Side-chain changes in a minibinder against a yeast DUF866 protein

The starting design was an 80-residue helical minibinder, modelled against a DUF866-domain-containing protein from Saccharomycetales. It sat on a patch of strands and loops rich in acidic side chains.

Target sequence: MVKFLLKASAELSNVTGLEPSDTPEHPYEYTFQIECTKCRTTHDKDIQINQYEKHEISGSRGEASFVFRCKECKHEHSASILRTNEKLSTTEDSVNDKASATILEIDARGIDFLKFIPIGEFSAVGSETNTKFADIDLSEGEWYDVDEKSNDEVSIVDVSWEISRS

Starting binder sequence: GDAEVAAELRRRARGLDYENYDEIEELMDRFFRVFPEKRKGKILARLKSLGKKARRAVIGALLRVLRLRIEHRARKAREQ

Co-folded model of the target and the binder:
Amino acid sequence: MVKFLLKASAELSNVTGLEPSDTPEHPYEYTFQIECTKCRTTHDKDIQINQYEKHEISGSRGEASFVFRCKECKHEHSASILRTNEKLSTTEDSVNDKASATILEIDARGIDFLKFIPIGEFSAVGSETNTKFADIDLSEGEWYDVDEKSNDEVSIVDVSWEISRS
Amino acid sequence: GDAEVAAELRRRARGLDYENYDEIEELMDRFFRVFPEKRKGKILARLKSLGKKARRAVIGALLRVLRLRIEHRARKAREQ
């Protein structure tokens, strides 16, 4: 079993608390490009995993967030994801509004996580206003808006994602 | 290009009659050509309902957003 971390970084201006919009009622679908570790075969479709759906692991009482069978080696592989409590936030110690956070822990068996694709919605709040932004689209790595309480600009730019082994 | 449009919009905004919605709509139509936005209709409806002072503030913020995006993208292009 291998543990991966999904880490995010971005430059935030006049917003804070950036996180995936991920609730039991409306789960975030985490999209990944994956590969079988035995065959080194890249899966031909991006896969989606959410933290609330569980799938039975064959021949056991165990469950996982994602289960698939490699066409090459015929082995069943699995992974489970867990949302941390971290959000991207700026603090007094932040330089140039840069923020980072670990978003997910991923426990995987037989799966290499190659790339995260941020196609779902994100949320954040105005740093000084607490104005809620609930449908943030980061698919192009940047987002801009106006805070209706302050009439000031807000932005999220230089968004990057990293999958690392822990 | 987009930088020339942004500069023109800033110049026009300095002399804009913020009580005249037709002038605001003309400015914003040009803005949305270089800054596509799914909520264009909502933004225009809000601007129509706002008074002169609030219109000026919101349009100023939108023009700053456009400038910041252009400058950011230009910097990234030079840095790879």

All structures here were predicted, and every verdict on binding came from scoring those modelled interfaces, with nothing measured.

Helix 4 of the binder supplied most of the contacts. Its A57 and V58 lay against target N151, A61 and L62 against target V146, V65 and R69 against target Y144, and L68 against target E153. Along the same helix, R64, R73 and K76 formed salt bridges with target carboxylates, and H72 hydrogen-bonded to target D158. A binder loop added F35, K38 and R39, while R46 on helix 3 rested on target E148. Each step below changed one binder residue in the current lead, meaning the best design up to that point.

The first step, R46H, was predicted to be beneficial. Histidine rested against target E148 much as arginine had, while binder K38 lost its salt bridge to target D137 and binder A57 lost contact with target N151. The arginine had not been salt-bridged to E148, so its charge may have been dispensable, but the contacts did not explain the gain. H46 was carried forward.

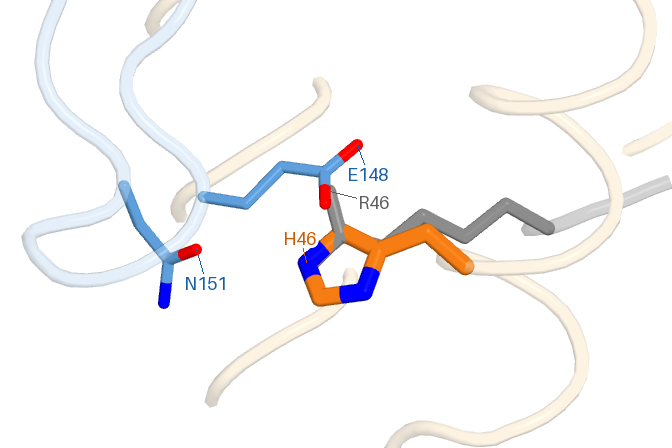
R46H is shown with the old side chain in gray, the new one in orange, and target E148 and N151 in blue. Only one of the repeated predictions is pictured each time, with dashes for its possible hydrogen bonds; the text counts only contacts that most of the models share.

With R73K, predicted affinity was far lower than for the current lead. R73, on helix 4, had formed a salt bridge with target E142, and the lysine variant could not be placed reliably on the target. Lysine keeps the positive charge, so arginine's longer reach or its broad, hydrogen-bonding guanidinium group may have mattered. R73 stayed.

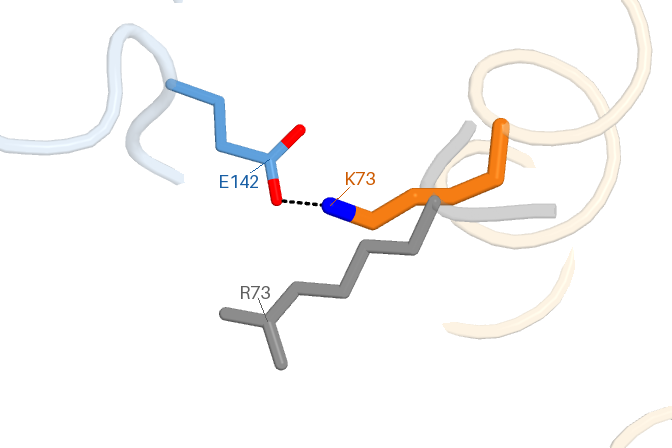
R73K is shown beside target E142.

A61Y was predicted to bind far worse. The alanine on helix 4 had fitted against target V146 and D152, whereas the tyrosine variant gave no trustworthy arrangement of the complex. A space that suited a methyl group probably could not take an aromatic ring, and the change was dropped.

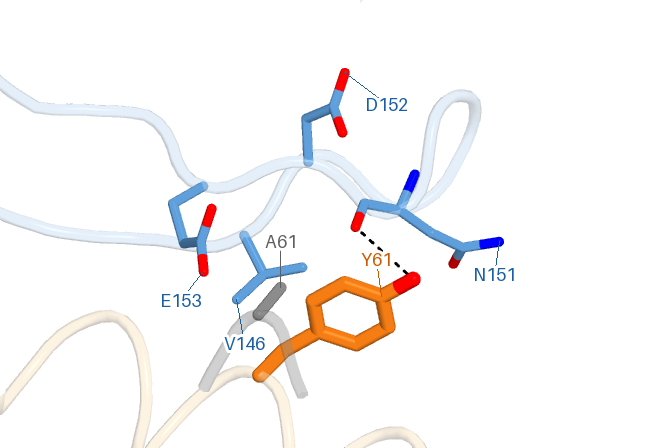
A61Y is shown with target V146, N151, D152 and E153.

A54L was far inferior by the score and was also set aside. This helix 4 alanine had only grazed target N151, and with leucine the binder's placement became uncertain. The larger side chain may have crowded the target or the binder's own fold, though so faint a contact did not establish a cause.

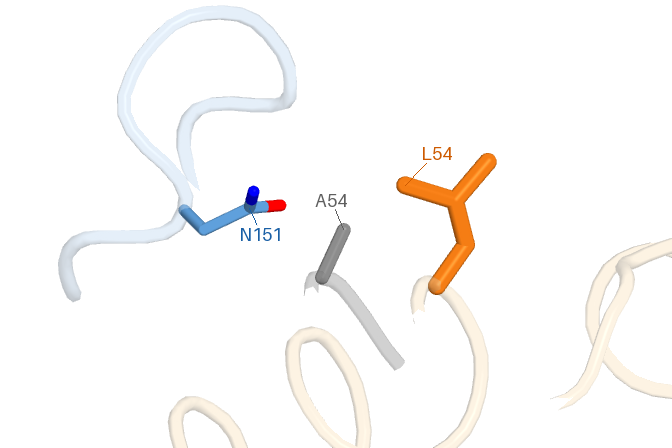
A54L is shown next to target N151.

The loop change F35R was predicted to be strongly deleterious. In the current lead, F35 made only light contact with target Y144, and the arginine variant had no dependable docked position from which to read new contacts. The phenyl ring may have helped to shape the binder's loop, a job that an extra positive charge would not do even near an acidic target. F35 was retained.

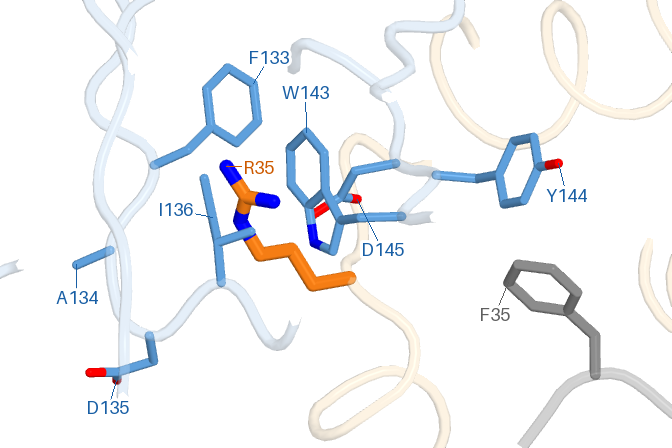
F35R is shown with the variant laid onto the earlier design's pose, near target F133 to I136 and W143 to D145.

V65A was predicted to be neutral. Valine on helix 4 had pressed against target Y144 and E153, and alanine only brushed them, while binder R39 gained packing against target D145. Either valine's extra carbons contributed little or the new loop contact made up for them. The current lead kept V65.

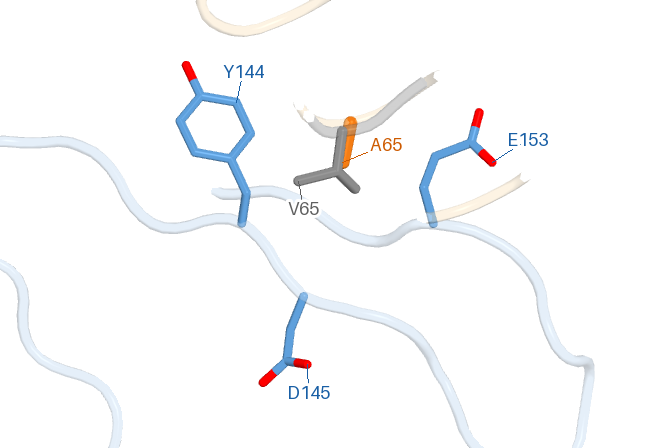
V65A is shown with target Y144, D145 and E153.

Predicted affinity was higher with V58Y. Valine had touched N151 in a target loop, whereas tyrosine reached from helix 4 to V146 on a target strand. Binder R64 also gained a hydrogen bond to the backbone of target N151, and binder L68 settled against target E153, although binder A61 lost contact with target D152. Covering a nonpolar side chain on this largely charged surface plausibly helped, as may the adjustments along the helix. This variant, carrying H46 and Y58, became the current lead.

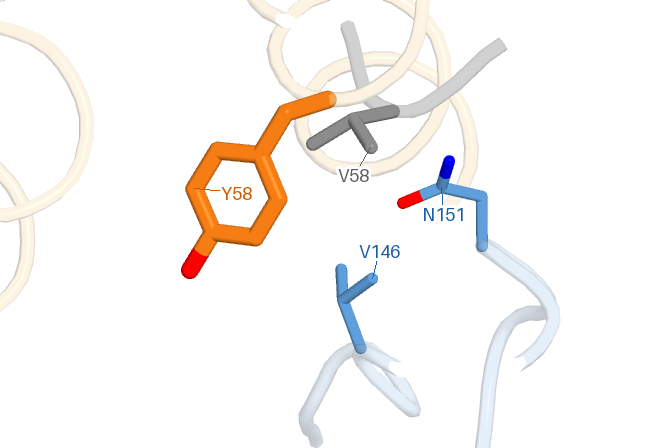
V58Y is shown with target V146 and N151.

R69I was predicted to bind worse and was not kept. Both arginine and isoleucine lay against target Y144 from helix 4, so the contact itself survived. A long, flexible side chain can stretch along an aromatic ring, and isoleucine, which branches close to the backbone, may have fitted less well.

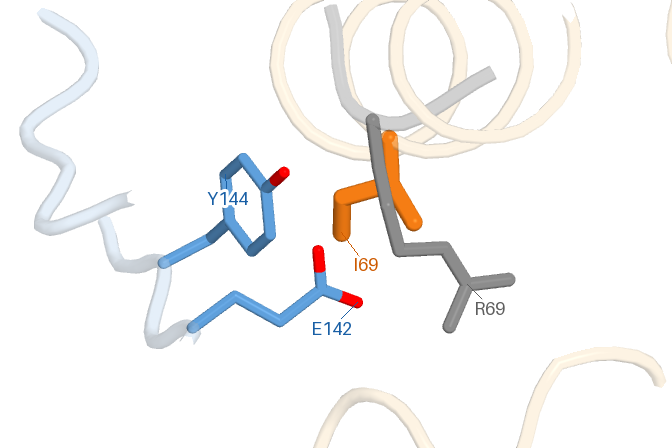
R69I is shown with target E142 and Y144.

L68N was inferior by the score. Leucine on helix 4 had leaned on target E153, and asparagine replaced that packing with a hydrogen bond to the same residue. Polar groups must give up bonds to water in order to pair, so the new bond may have been worth less than the packing it displaced. Asparagine is also a poorer helix former. L68 remained.

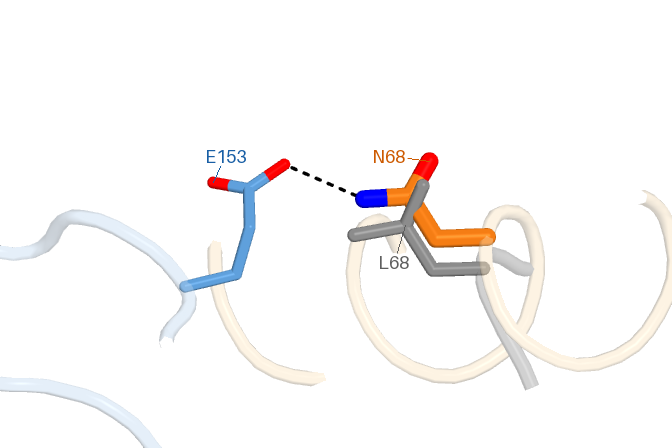
L68N is shown beside target E153.

For R69L, predicted affinity was far lower. Leucine still met target Y144, as arginine had, but contacts shifted elsewhere. Binder H46 gained hydrogen bonds to target N151 and the backbone of E148, and binder Y58 came against N151. Meanwhile binder R64 lost its bond to the N151 backbone, and binder L68 and H72 lost their packing with target E153 and V157, respectively. The pattern suggested that the binder had resettled at the expense of the later turns of helix 4. The change was discarded.

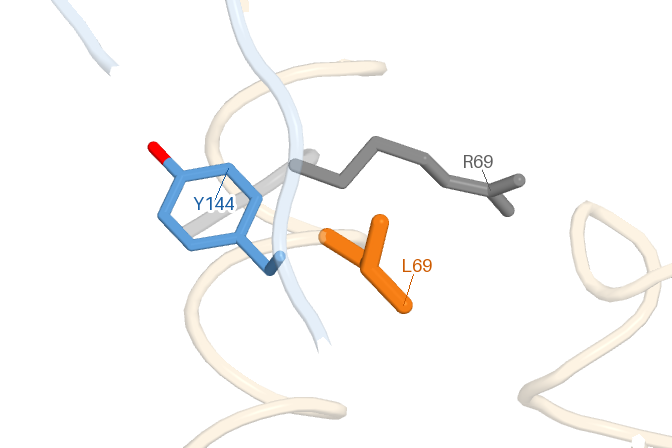
R69L is shown beside target Y144, with the old binder laid onto the new pose.

K38Y was predicted to be deleterious. In the current lead, this loop lysine again formed a salt bridge with target D137. Tyrosine lay against target D137 and W143 and hydrogen-bonded to W143 and the backbone of Y144. These added contacts apparently did not repay the loss of a positive charge beside an acidic patch, and K38 stayed.

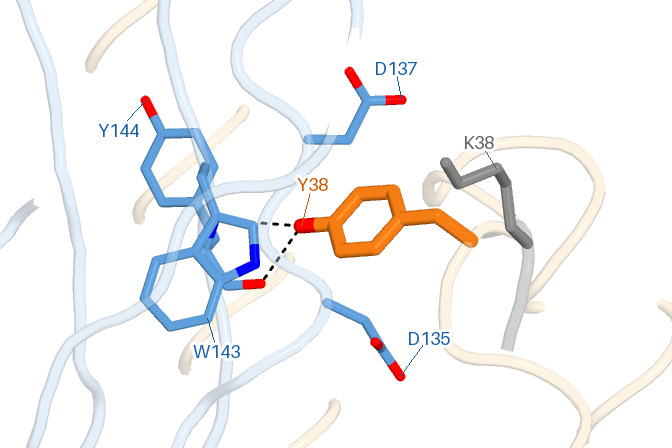
K38Y is shown with target D135, D137, W143 and Y144.

E37M was predicted to bind better. The glutamate in the binder loop had made no consistent contact with the target, whereas methionine rested against target D145, and the neighbouring binder K38 gained a salt bridge to target E121. Removing a negative charge near an acidic surface and adding a packing side chain could both have helped, and this step did not separate the two. M37 joined H46 and Y58 in the current lead.

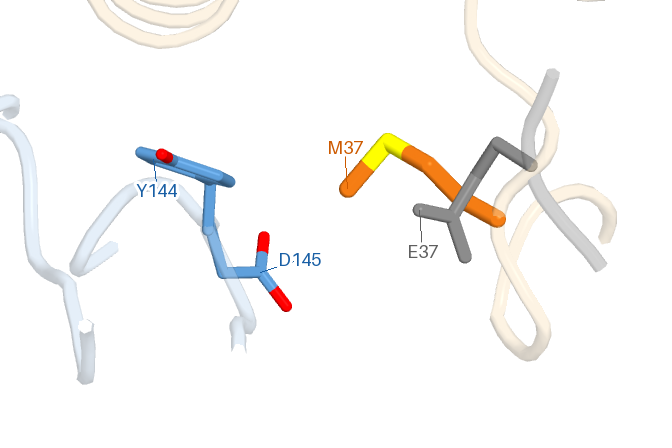
E37M is shown with target Y144 and D145.

R73E lowered predicted affinity and was not carried forward. Arginine had both packed against target E142 and formed a salt bridge with it, while glutamate put a negative charge close to that carboxylate. Binder K76 also lost its salt bridge to target D158, so repulsion probably loosened this end of helix 4.

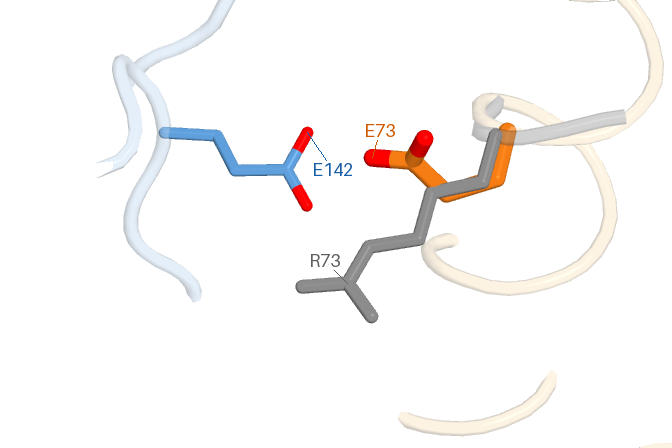
R73E is shown beside target E142.

R69M was about level with the current lead by the score. Methionine preserved arginine's contact with target Y144, and binder A61 gained one with target N151. Set beside isoleucine and leucine, this suggested that position 69 needed a long, flexible chain more than a charge, although those two had been tried before M37 was present. R69 was kept.

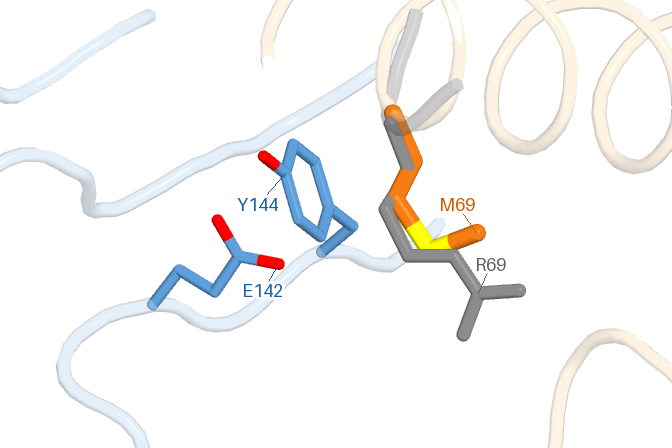
R69M is shown with target E142 and Y144.

K38R left predicted affinity essentially unchanged. Lysine had formed a salt bridge with target E121 and touched D137, whereas arginine bridged to both. Binder A61 and V65 also gained contacts with target N151 and V146, respectively. The extra contacts brought no evident benefit, perhaps because either positive side chain met the main need at this loop position. The current lead retained K38.

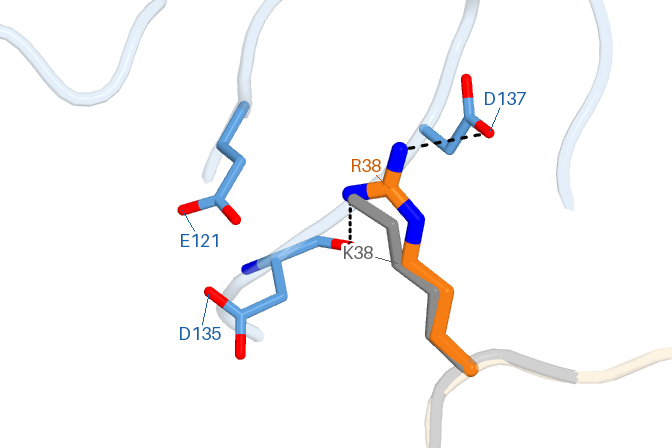
K38R is shown with target E121, D135 and D137.

V65P was predicted to bind far worse and was rejected. Valine had contacted target Y144 and E153, while proline met D145, V146 and E153. Binder H46 lost its packing with target E148, as did binder Y58 with target V146. Since alanine had been tolerated here, the likely cause was the backbone: proline lacks the amide hydrogen that a helix relies on and could have distorted helix 4.

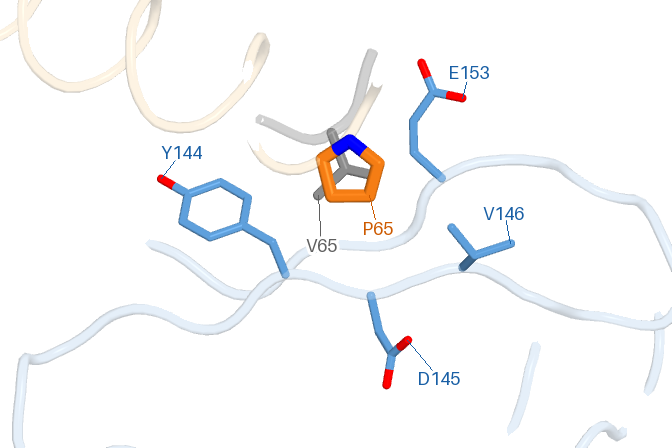
V65P is shown with target Y144, D145, V146 and E153.

The best design overall was E37M/R46H/V58Y, whose predicted affinity was far higher than that of the start and whose interface was modelled with confidence.

Final binder sequence: GDAEVAAELRRRARGLDYENYDEIEELMDRFFRVFPMKRKGKILAHLKSLGKKARRAYIGALLRVLRLRIEHRARKAREQ

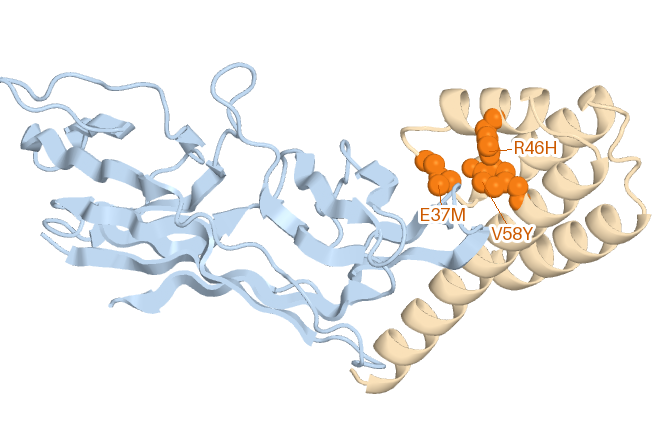
The whole final complex is shown with the target in pale blue, the binder in pale orange, and the side chains that differ from the start as orange spheres.

Against this target, the predictions favored a helix that covered target Y144 and V146, with positive side chains meeting the surrounding carboxylates. In the final model, binder K38 paired with target E121, R39 with D145 and E148, R64 with E153, R73 with E142, and K76 with D158. Of these binder positions only 38 and 73 were varied: 38 accepted lysine or arginine, while 73 preferred arginine to both lysine and glutamate. Binder L62 and H72 also contacted the target but went untested.

For packing, the predictions favored methionine over glutamate at binder position 37, histidine at 46, and a tyrosine at 58, which in the final model reached target V146 and hydrogen-bonded to E148. They also favored keeping binder F35 and L68, small residues at 54 and 61, valine or alanine at 65, and a long, flexible arginine or methionine at 69. They disfavored bulk at 54 or 61, isoleucine or leucine at 69, a negative charge facing target E142, proline in the middle of helix 4, and hydrogen bonds gained at the cost of the charge at 38 or the packing at 68.